Designing a nanobody against a DUF3842 family protein

A proline in one of the target's helices marks this site on a bacterial DUF3842 family protein. Around it lie hydrophobic side chains, a few charged ones and a glycine-rich loop. Every structure and binding outcome here comes from computation, and none is an experimental result.

Target sequence: METRKKQTICVVDGQGGGIGAVVIKKLKDRFGEDVEIIALGTNAIATAQMLKSRANKGASGTNAIIQTVKKADVIIGPVGIIIPHAMMGEVTGPMAEAISLSDARKVLLPLSQENIDIVGVAGLPLPMLVDELMASHLSFIETQ

Starting nanobody sequence: EVQLVESGGGLVQAGGSLRLSCVASGIDINDDFMAWYRQPPGNERDWVATIFDGYIQYADSVKGRFTVSRDNAKNTLYLQMNSLEPEDTATYYCWDFIGDIWGQGTLVTVSS

The predicted pose of the binder on its target:
């Protein structure tokens, strides 16, 4: 008889936290309480918005993100979370580095970034990107 | 109960402008992805624009001509359509992503 460990999903977002909040709503719909969801905001407004979507925990700022992503099994957020100075400068160099260095699987939404083109990514509507994430990019998460 | 009600459609000459409204009830439009879609006669619905939390995306076909905005106090989403072309003729729908709720649509006809 195997004891299943509850996987930890970190949802990282900045600015108003709206993308992260929607992702968390969809994660709760799919996984319920089978996963632990930690909301990580680059700022307190983003964290508060994500907590409204029923994340289990939340924390804000560069050091909180650096420490918390070390323990994550999955990191989800806009691609900007691994790009220094993205999100109007809210993504710090140390923050992006810590997310990239984490052993967690990174599942990133390819939102447009100023001066960055990502080849092979059509300008798909954000709802379609979130639906694809939920349908096709989380099968590695173990549930009962 | 969640409801989305579009209005503001009508007949307009090519080159003209029109402003559509989508009044939401039962949800806060700031807590979800909101979108405009349109369905040309005899065709499938096409994505027009998405708005959430300061992010706005437009289909290439409407960039520079259409502008999405919102009035949070009235819980209303707007679509300002400028430089209208006959190809913009369609029924325009407001859509709520989390609830998967569609409005009934408002018809826009652009004459040449």
């Amino acid at each position: 008889m195997e004891t299943r460990k509850k996987q930890t999903i970190c949802v990282v977002d900045g600015q108003g936290g709206g993308i992260g909040a929607v992702v968390i709503k969809k994660l709760k719909d799919r996984f319920g309480e089978d996963v632990e969801i930690i909301a990580l905001g680059t700022n307190a407004i983003a964290t508060a918005q994500m907590l409204k979507s029923r994340a289990n925990k939340g924390a804000s700022g560069t050091n909180a993100i650096i420490q918390t992503v070390k323990k994550a099994d999955v990191i989800i957020g806009p691609v900007g979370i691994i790009i220094p100075h993205a999100m109007m400068g809210e993504v710090t160099g140390p923050m992006a580095e810590a997310i990239s260095l984490s052993d967690a699987r990174k599942v990133l939404l390819p939102l447009s970034q100023e001066n960055i083109d990502i080849v092979g990514v059509a300008g798909l509507p954000l709802p379609m990107l979130v639906d694809e994430l939920m349908a096709s990019h989380l099968s590695f998460i173990e549930t009962q | 109960e969640v409801q989305l009600v579009e209005s503001g459609g009508g007949l307009v000459q090519a080159g003209g402008s029109l402003r559509l409204s989508c009044v939401a009830s039962g949800i806060d439009i700031n807590d979800d992805f909101m979108a405009w879609y349109r369905q040309p006669p005899g065709n499938e619905r096409d994505w027009v624009a998405t708005i959430f939390d300061g992010y706005i995306q437009y289909a290439d076909s409407v960039k520079g001509r259409f502008t999405v905005s919102r009035d949070n106090a009235k819980n209303t989403l707007y679509l300002q359509m400028n430089s209208l072309e006959p190809e913009d003729t369609a029924t325009y729908y407001c859509w709520d992503f989390i609830g998967d709720i569609w409005g009934q649509g408002t018809l826009v006809t652009v004459s040449s």

Residues are numbered sequentially along each chain, without an antibody numbering scheme. All mutations are in the nanobody, and each candidate is built from and compared with the best design so far.

What does F52L+D53S+F97S do across CDR2 and CDR3? It is predicted to impair binding, and no reliable pose emerges. In the starting design, Phe52 rests on target Gly18, Ile19 and Val22, and Asp53 hydrogen-bonds to the Gly18 backbone. Phe97 covers target Val22, Lys26, Pro127, Val130 and Asp131. Serine is probably too small for that patch, though the three effects cannot be separated.

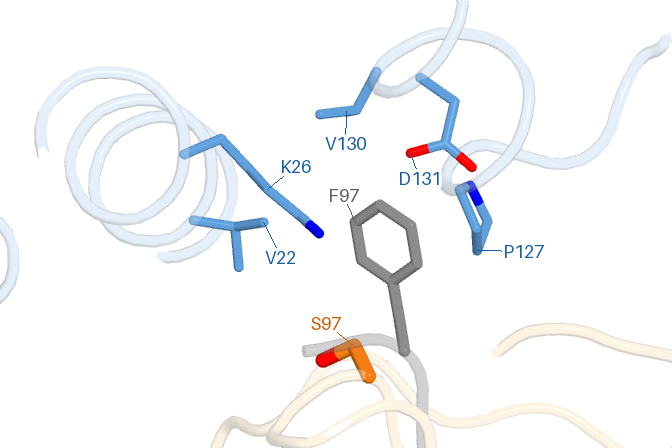
F97S is overlaid on the earlier pose near target Val22, Pro127 and Asp131, with the old side chain gray, the new one orange and target residues blue. Only one of the repeated predictions is pictured each time, with dashes for its possible hydrogen bonds; the text goes by what most predictions agree on, which may be fewer bonds.

How does F33L+F97N fare? Predicted binding is impaired, with no dependable placement of the nanobody. Phe33 in CDR1 touches target Ile19, Val22, Leu126, Pro127 and Val130, sharing part of Phe97's patch. Removing both rings may leave too little nonpolar surface against these helices.

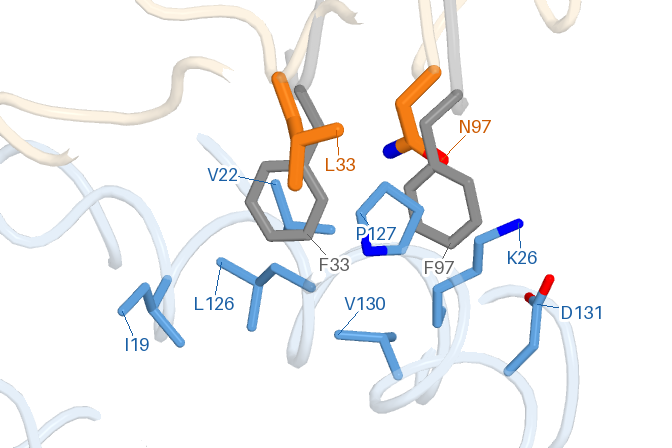
F33L+F97N is overlaid on the earlier pose near target Val22, Leu126 and Pro127.

What about D31Q+D53Y? This pair is predicted to impair binding and leaves the pose uncertain. Asp31 in CDR1 hydrogen-bonds to target Gln49, as Asp53 does to the Gly18 backbone. Glutamine could still make such a bond, but a bulky tyrosine may fit poorly so close to the target's main chain.

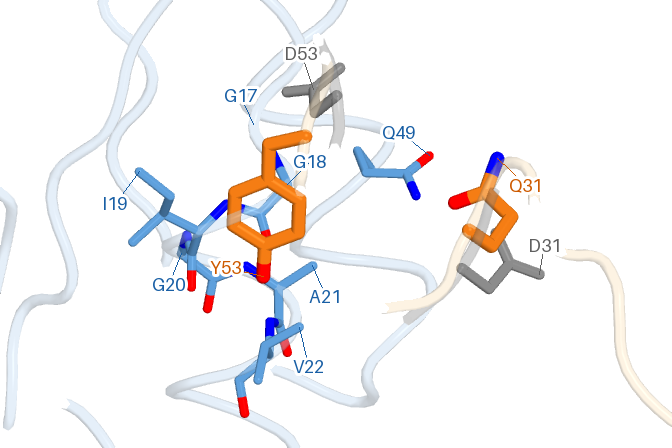
D31Q+D53Y is overlaid on the earlier pose near target Gly18 and Gln49.

What follows from Y55N+Q57W in CDR2? Modelled binding is impaired, and the complex cannot be placed with confidence. Tyr55 leans on target Ile19, while Gln57 lies against target Pro125 and Leu126 and bonds to the backbone of Leu124 and Leu126. Asparagine offers less packing surface, and tryptophan is unlikely to reproduce those bonds.

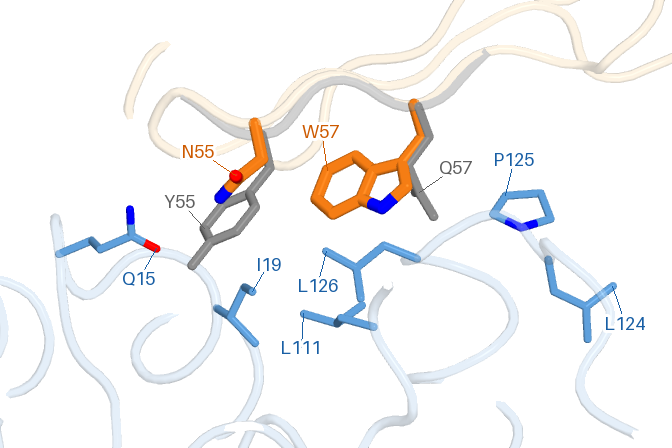
Y55N+Q57W is overlaid on the earlier pose near target Ile19, Leu124 and Leu126.

How does F52L+F97Y compare? It is predicted to improve binding greatly and becomes the best design so far. Leu52 keeps the contacts of Phe52 and adds target Leu126. Tyr97 covers the same patch as Phe97, and its hydroxyl can now hydrogen-bond to target Asp131. A ring with a polar tip suits a hydrophobic patch edged by an acid, although either mutation could supply the gain.

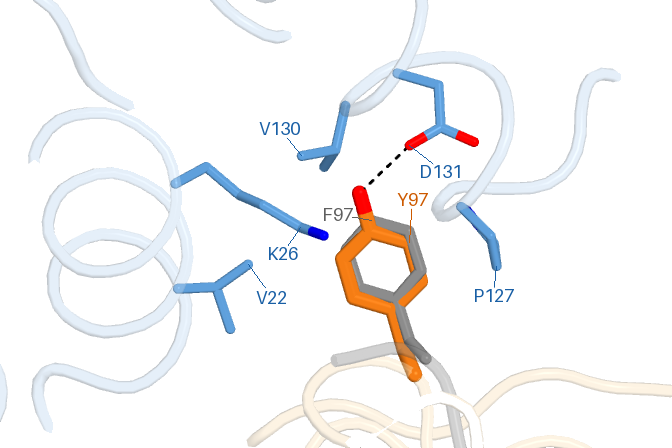
F97Y is shown with target Val22, Lys26, Pro127, Val130 and Asp131.

What happens with L52W+Y55F+Y97Q? A large impairment of binding is predicted, without a trustworthy pose. Tryptophan may crowd the space Leu52 fills beside target Gly18 and Ile19. Tyr55, which now touches target Ile19, Leu111 and Gln113, loses its hydroxyl. Glutamine at 97 might still reach target Asp131 but lacks the ring's broad face.

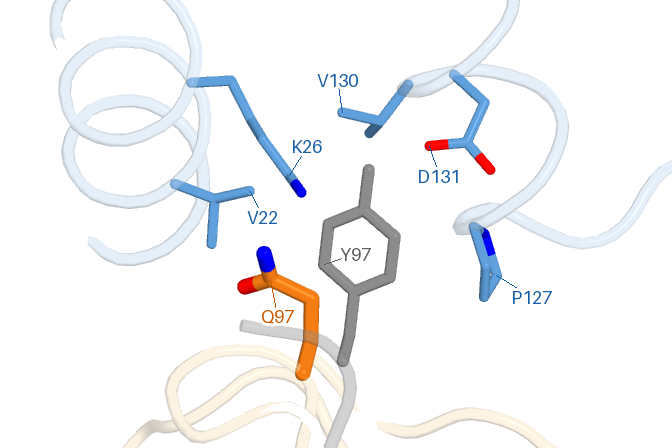
Y97Q is overlaid on the earlier pose near target Val22, Pro127 and Asp131.

What is the effect of L52F+D53V+Y55H, all in CDR2? Binding is predicted to be severely impaired, and no clear pose results. Asp53 at this stage bonds to the backbone of target Gly16 and Gly18, which valine's side chain cannot do. That loss is a plausible cause, but the restored Phe52 and the smaller, more polar His55 may contribute.

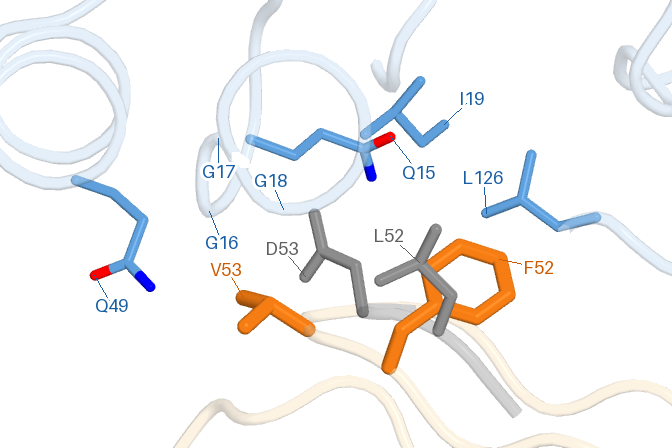
L52F and D53V are shown near target Gly16, Gly18 and Ile19.

Where does T50S+G54A+Y97M lead? It is predicted to impair binding sharply, leaving the docking unresolved. Thr50 in CDR2 touches target Pro127, and the backbone of Gly54 bonds to target Gln113. Serine removes a methyl group, and alanine may restrict the loop. Methionine at 97 gives up both the ring and the hydroxyl suited to target Asp131.

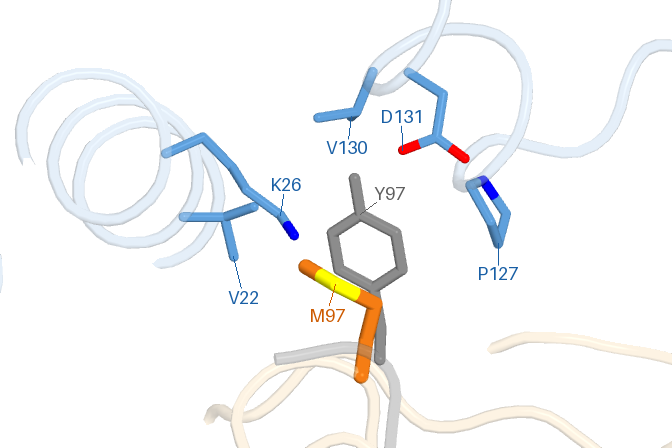
Y97M is overlaid on the earlier pose near target Val22, Pro127 and Asp131.

What does D31E+F33L+Q57E bring? Predicted binding improves greatly, and all three mutations are carried forward. Asp31 now only touches target Gln49, whereas the longer Glu31 hydrogen-bonds to it. Leu33 retains Phe33's contacts with target Val22, Leu126 and Pro127. Glu57 keeps its packing and its bond to the target Leu126 backbone but loses the bond to Leu124, and Asp53 stops packing against target Gly16 and Gly18. These mixed changes do not readily explain so large a gain.

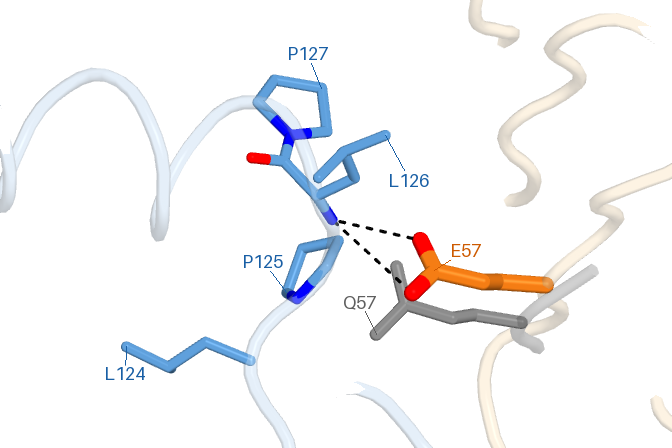
Q57E is shown with target Leu124, Pro125, Leu126 and Pro127.

How does M34L+L52V+G54D turn out? It is predicted to improve binding, making it the best design so far. Positions 34 in CDR1 and 54 in CDR2 have no lasting target contact before or after. Val52 touches only target Gly18, giving up Ile19 and Val22, and Leu33 also leaves Val22. However, Asp53 gains packing and a hydrogen bond at target Gly16, while Glu31 trades its bond to target Gln49 for one from its own backbone to target Lys25. The smaller valine may let CDR2 settle closer to the glycine-rich loop.

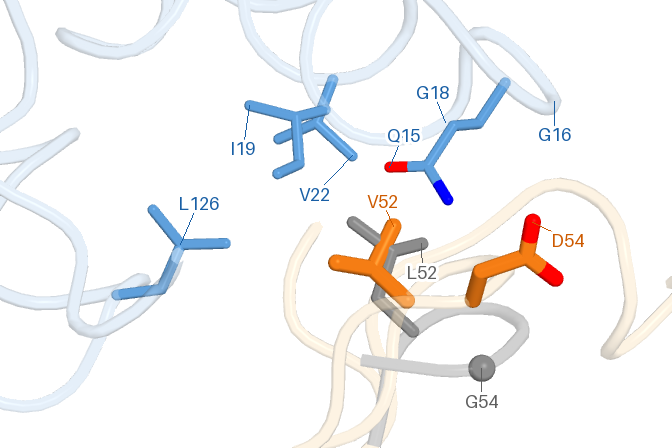
L52V and G54D are shown near target Gly16, Gly18, Ile19 and Val22.

What comes of L33V+T50L+Y97F? The prediction is greatly impaired binding, with no convincing pose. Valine shortens the side chain that meets target Leu126 and Pro127, and leucine adds bulk where Thr50 only grazes them. Phe97 cannot hydrogen-bond to target Asp131. The starting design holds a pose with Phe97, so the missing hydroxyl may be only part of the cause.

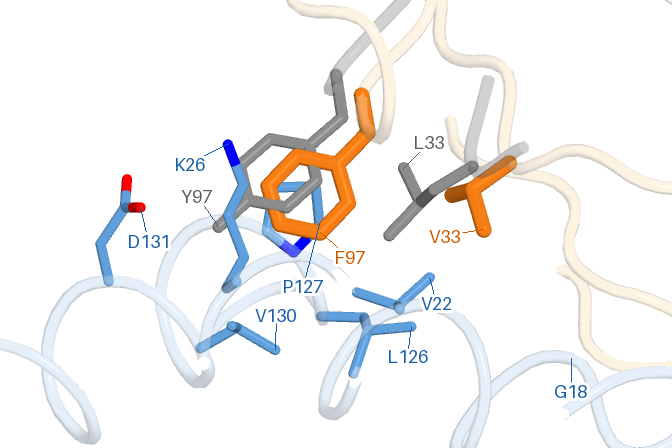
L33V and Y97F are shown near target Leu126, Pro127 and Asp131.

And L33F+D53R+D54Y? Binding is expected to be strongly impaired, and the pose is unreliable. Asp53 by now bonds to the backbone of target Gly16, Gly17 and Gly18. Such loops often cradle an anion with their NH groups, so a long, positive arginine is a likely mismatch. Phe33 is accommodated in earlier designs, and Asp54 has no steady contact to lose.

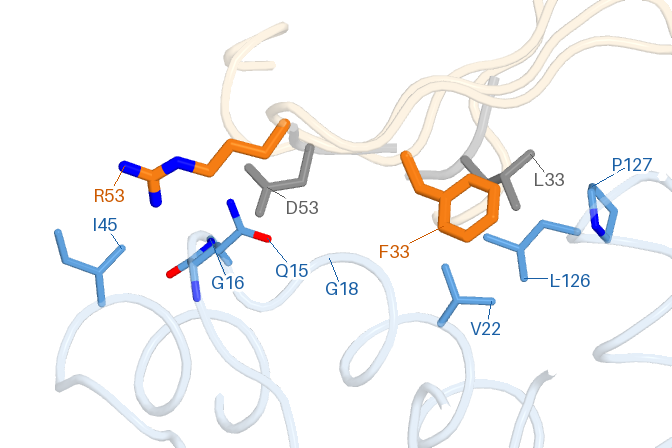
L33F and D53R are shown near target Gly16, Gly18, Leu126 and Pro127.

How does the design respond to Y55H+Y97R+I98L? These mutations are predicted to impair binding heavily, and no firm pose is found. Histidine replaces a tyrosine that spans target Ile19, Leu111, Gln113 and Leu126. Arg97 could pair with target Asp131 but would bring positive charge near Lys26. Leu98 reshapes the CDR3 side chain lying against target Lys25 and Lys26.

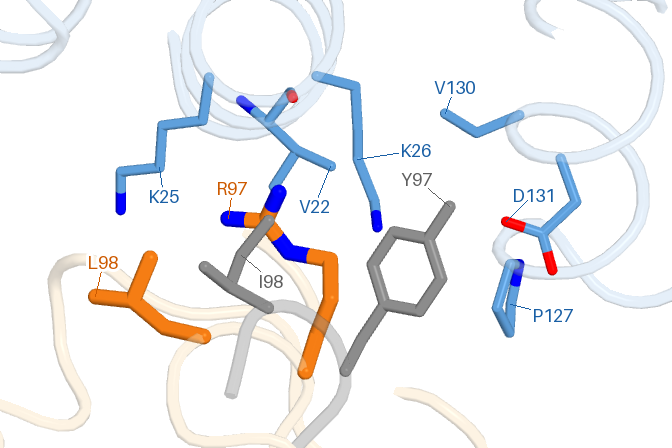
Y97R and I98L are overlaid on the earlier pose near target Lys25, Lys26 and Asp131.

What does E57V+W95K do? Predicted binding is greatly impaired. Val57 touches only target Gly123, losing Glu57's packing on Pro125 and Leu126 and its bond to the Leu126 backbone. In CDR3, Trp95 rests on target Pro127, but Lys95 finds no stable partner. Asp53 also ends up near the like charge of target Asp13, and Tyr55 leaves target Leu126, which suggests that the whole interface shifts.

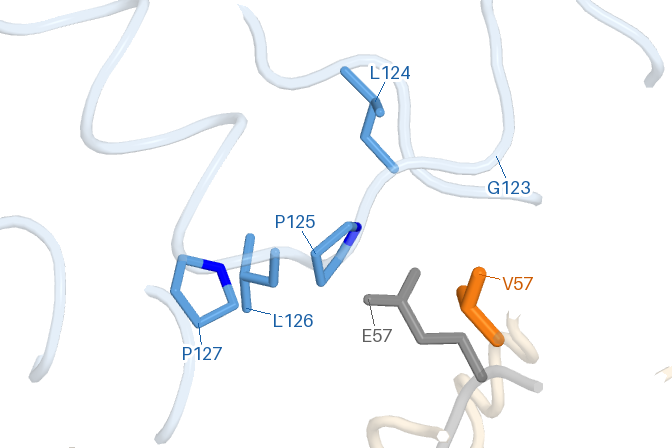
E57V is shown with target Gly123, Pro125, Leu126 and Pro127.

What is the result of L33W+E57Y? A steep impairment of binding is predicted, with the pose left in doubt. Leu33 and Glu57 both meet target Leu126, so two large rings may crowd this spot. The backbone bond made by Glu57 is probably lost too.

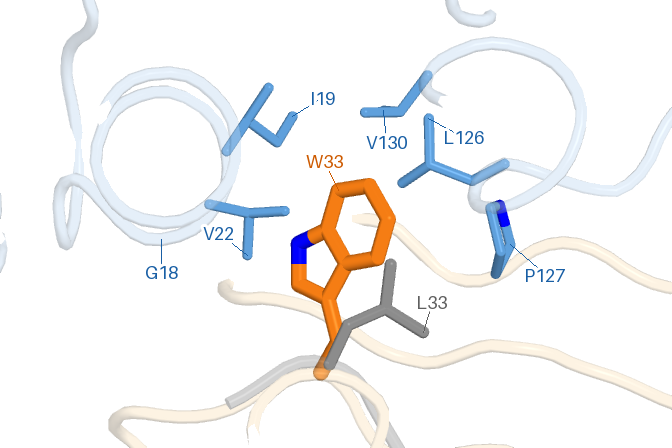
L33W is shown near target Val22, Leu126 and Pro127.

The best design overall carries D31E+F33L+M34L+F52V+G54D+Q57E+F97Y. It is predicted to bind far better than the starting design, with a confidently modelled interface.

Final nanobody sequence: EVQLVESGGGLVQAGGSLRLSCVASGIDINEDLLAWYRQPPGNERDWVATIVDDYIEYADSVKGRFTVSRDNAKNTLYLQMNSLEPEDTATYYCWDYIGDIWGQGTLVTVSS

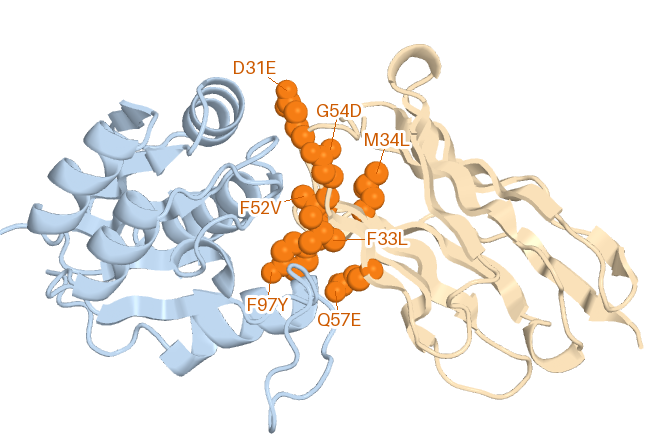
The final complex shows the target in pale blue and the nanobody in pale orange, with side chains that differ from the start as orange spheres.

The predictions favor a nanobody that surrounds target Pro125, Leu126 and Pro127 with hydrophobic groups, here Leu33, Trp95 and framework Trp47. They favor tyrosine at 97 to cover the helical patch and reach target Asp131, with Ile98 against target Lys25 and Lys26. In CDR2, they favor a modest aliphatic side chain at 52, aspartate at 53 for the glycine-rich loop, tyrosine at 55 over target Ile19 and Leu111, and a side chain at 57 that bonds to the target Leu126 backbone. Glu31 adds a modelled salt bridge to target Lys52.

The predictions disfavor losing the ring at 55, 95 or 97, replacing Asp53, and putting valine or a large aromatic at 57. Because every candidate combines mutations, these preferences remain inferences about individual positions.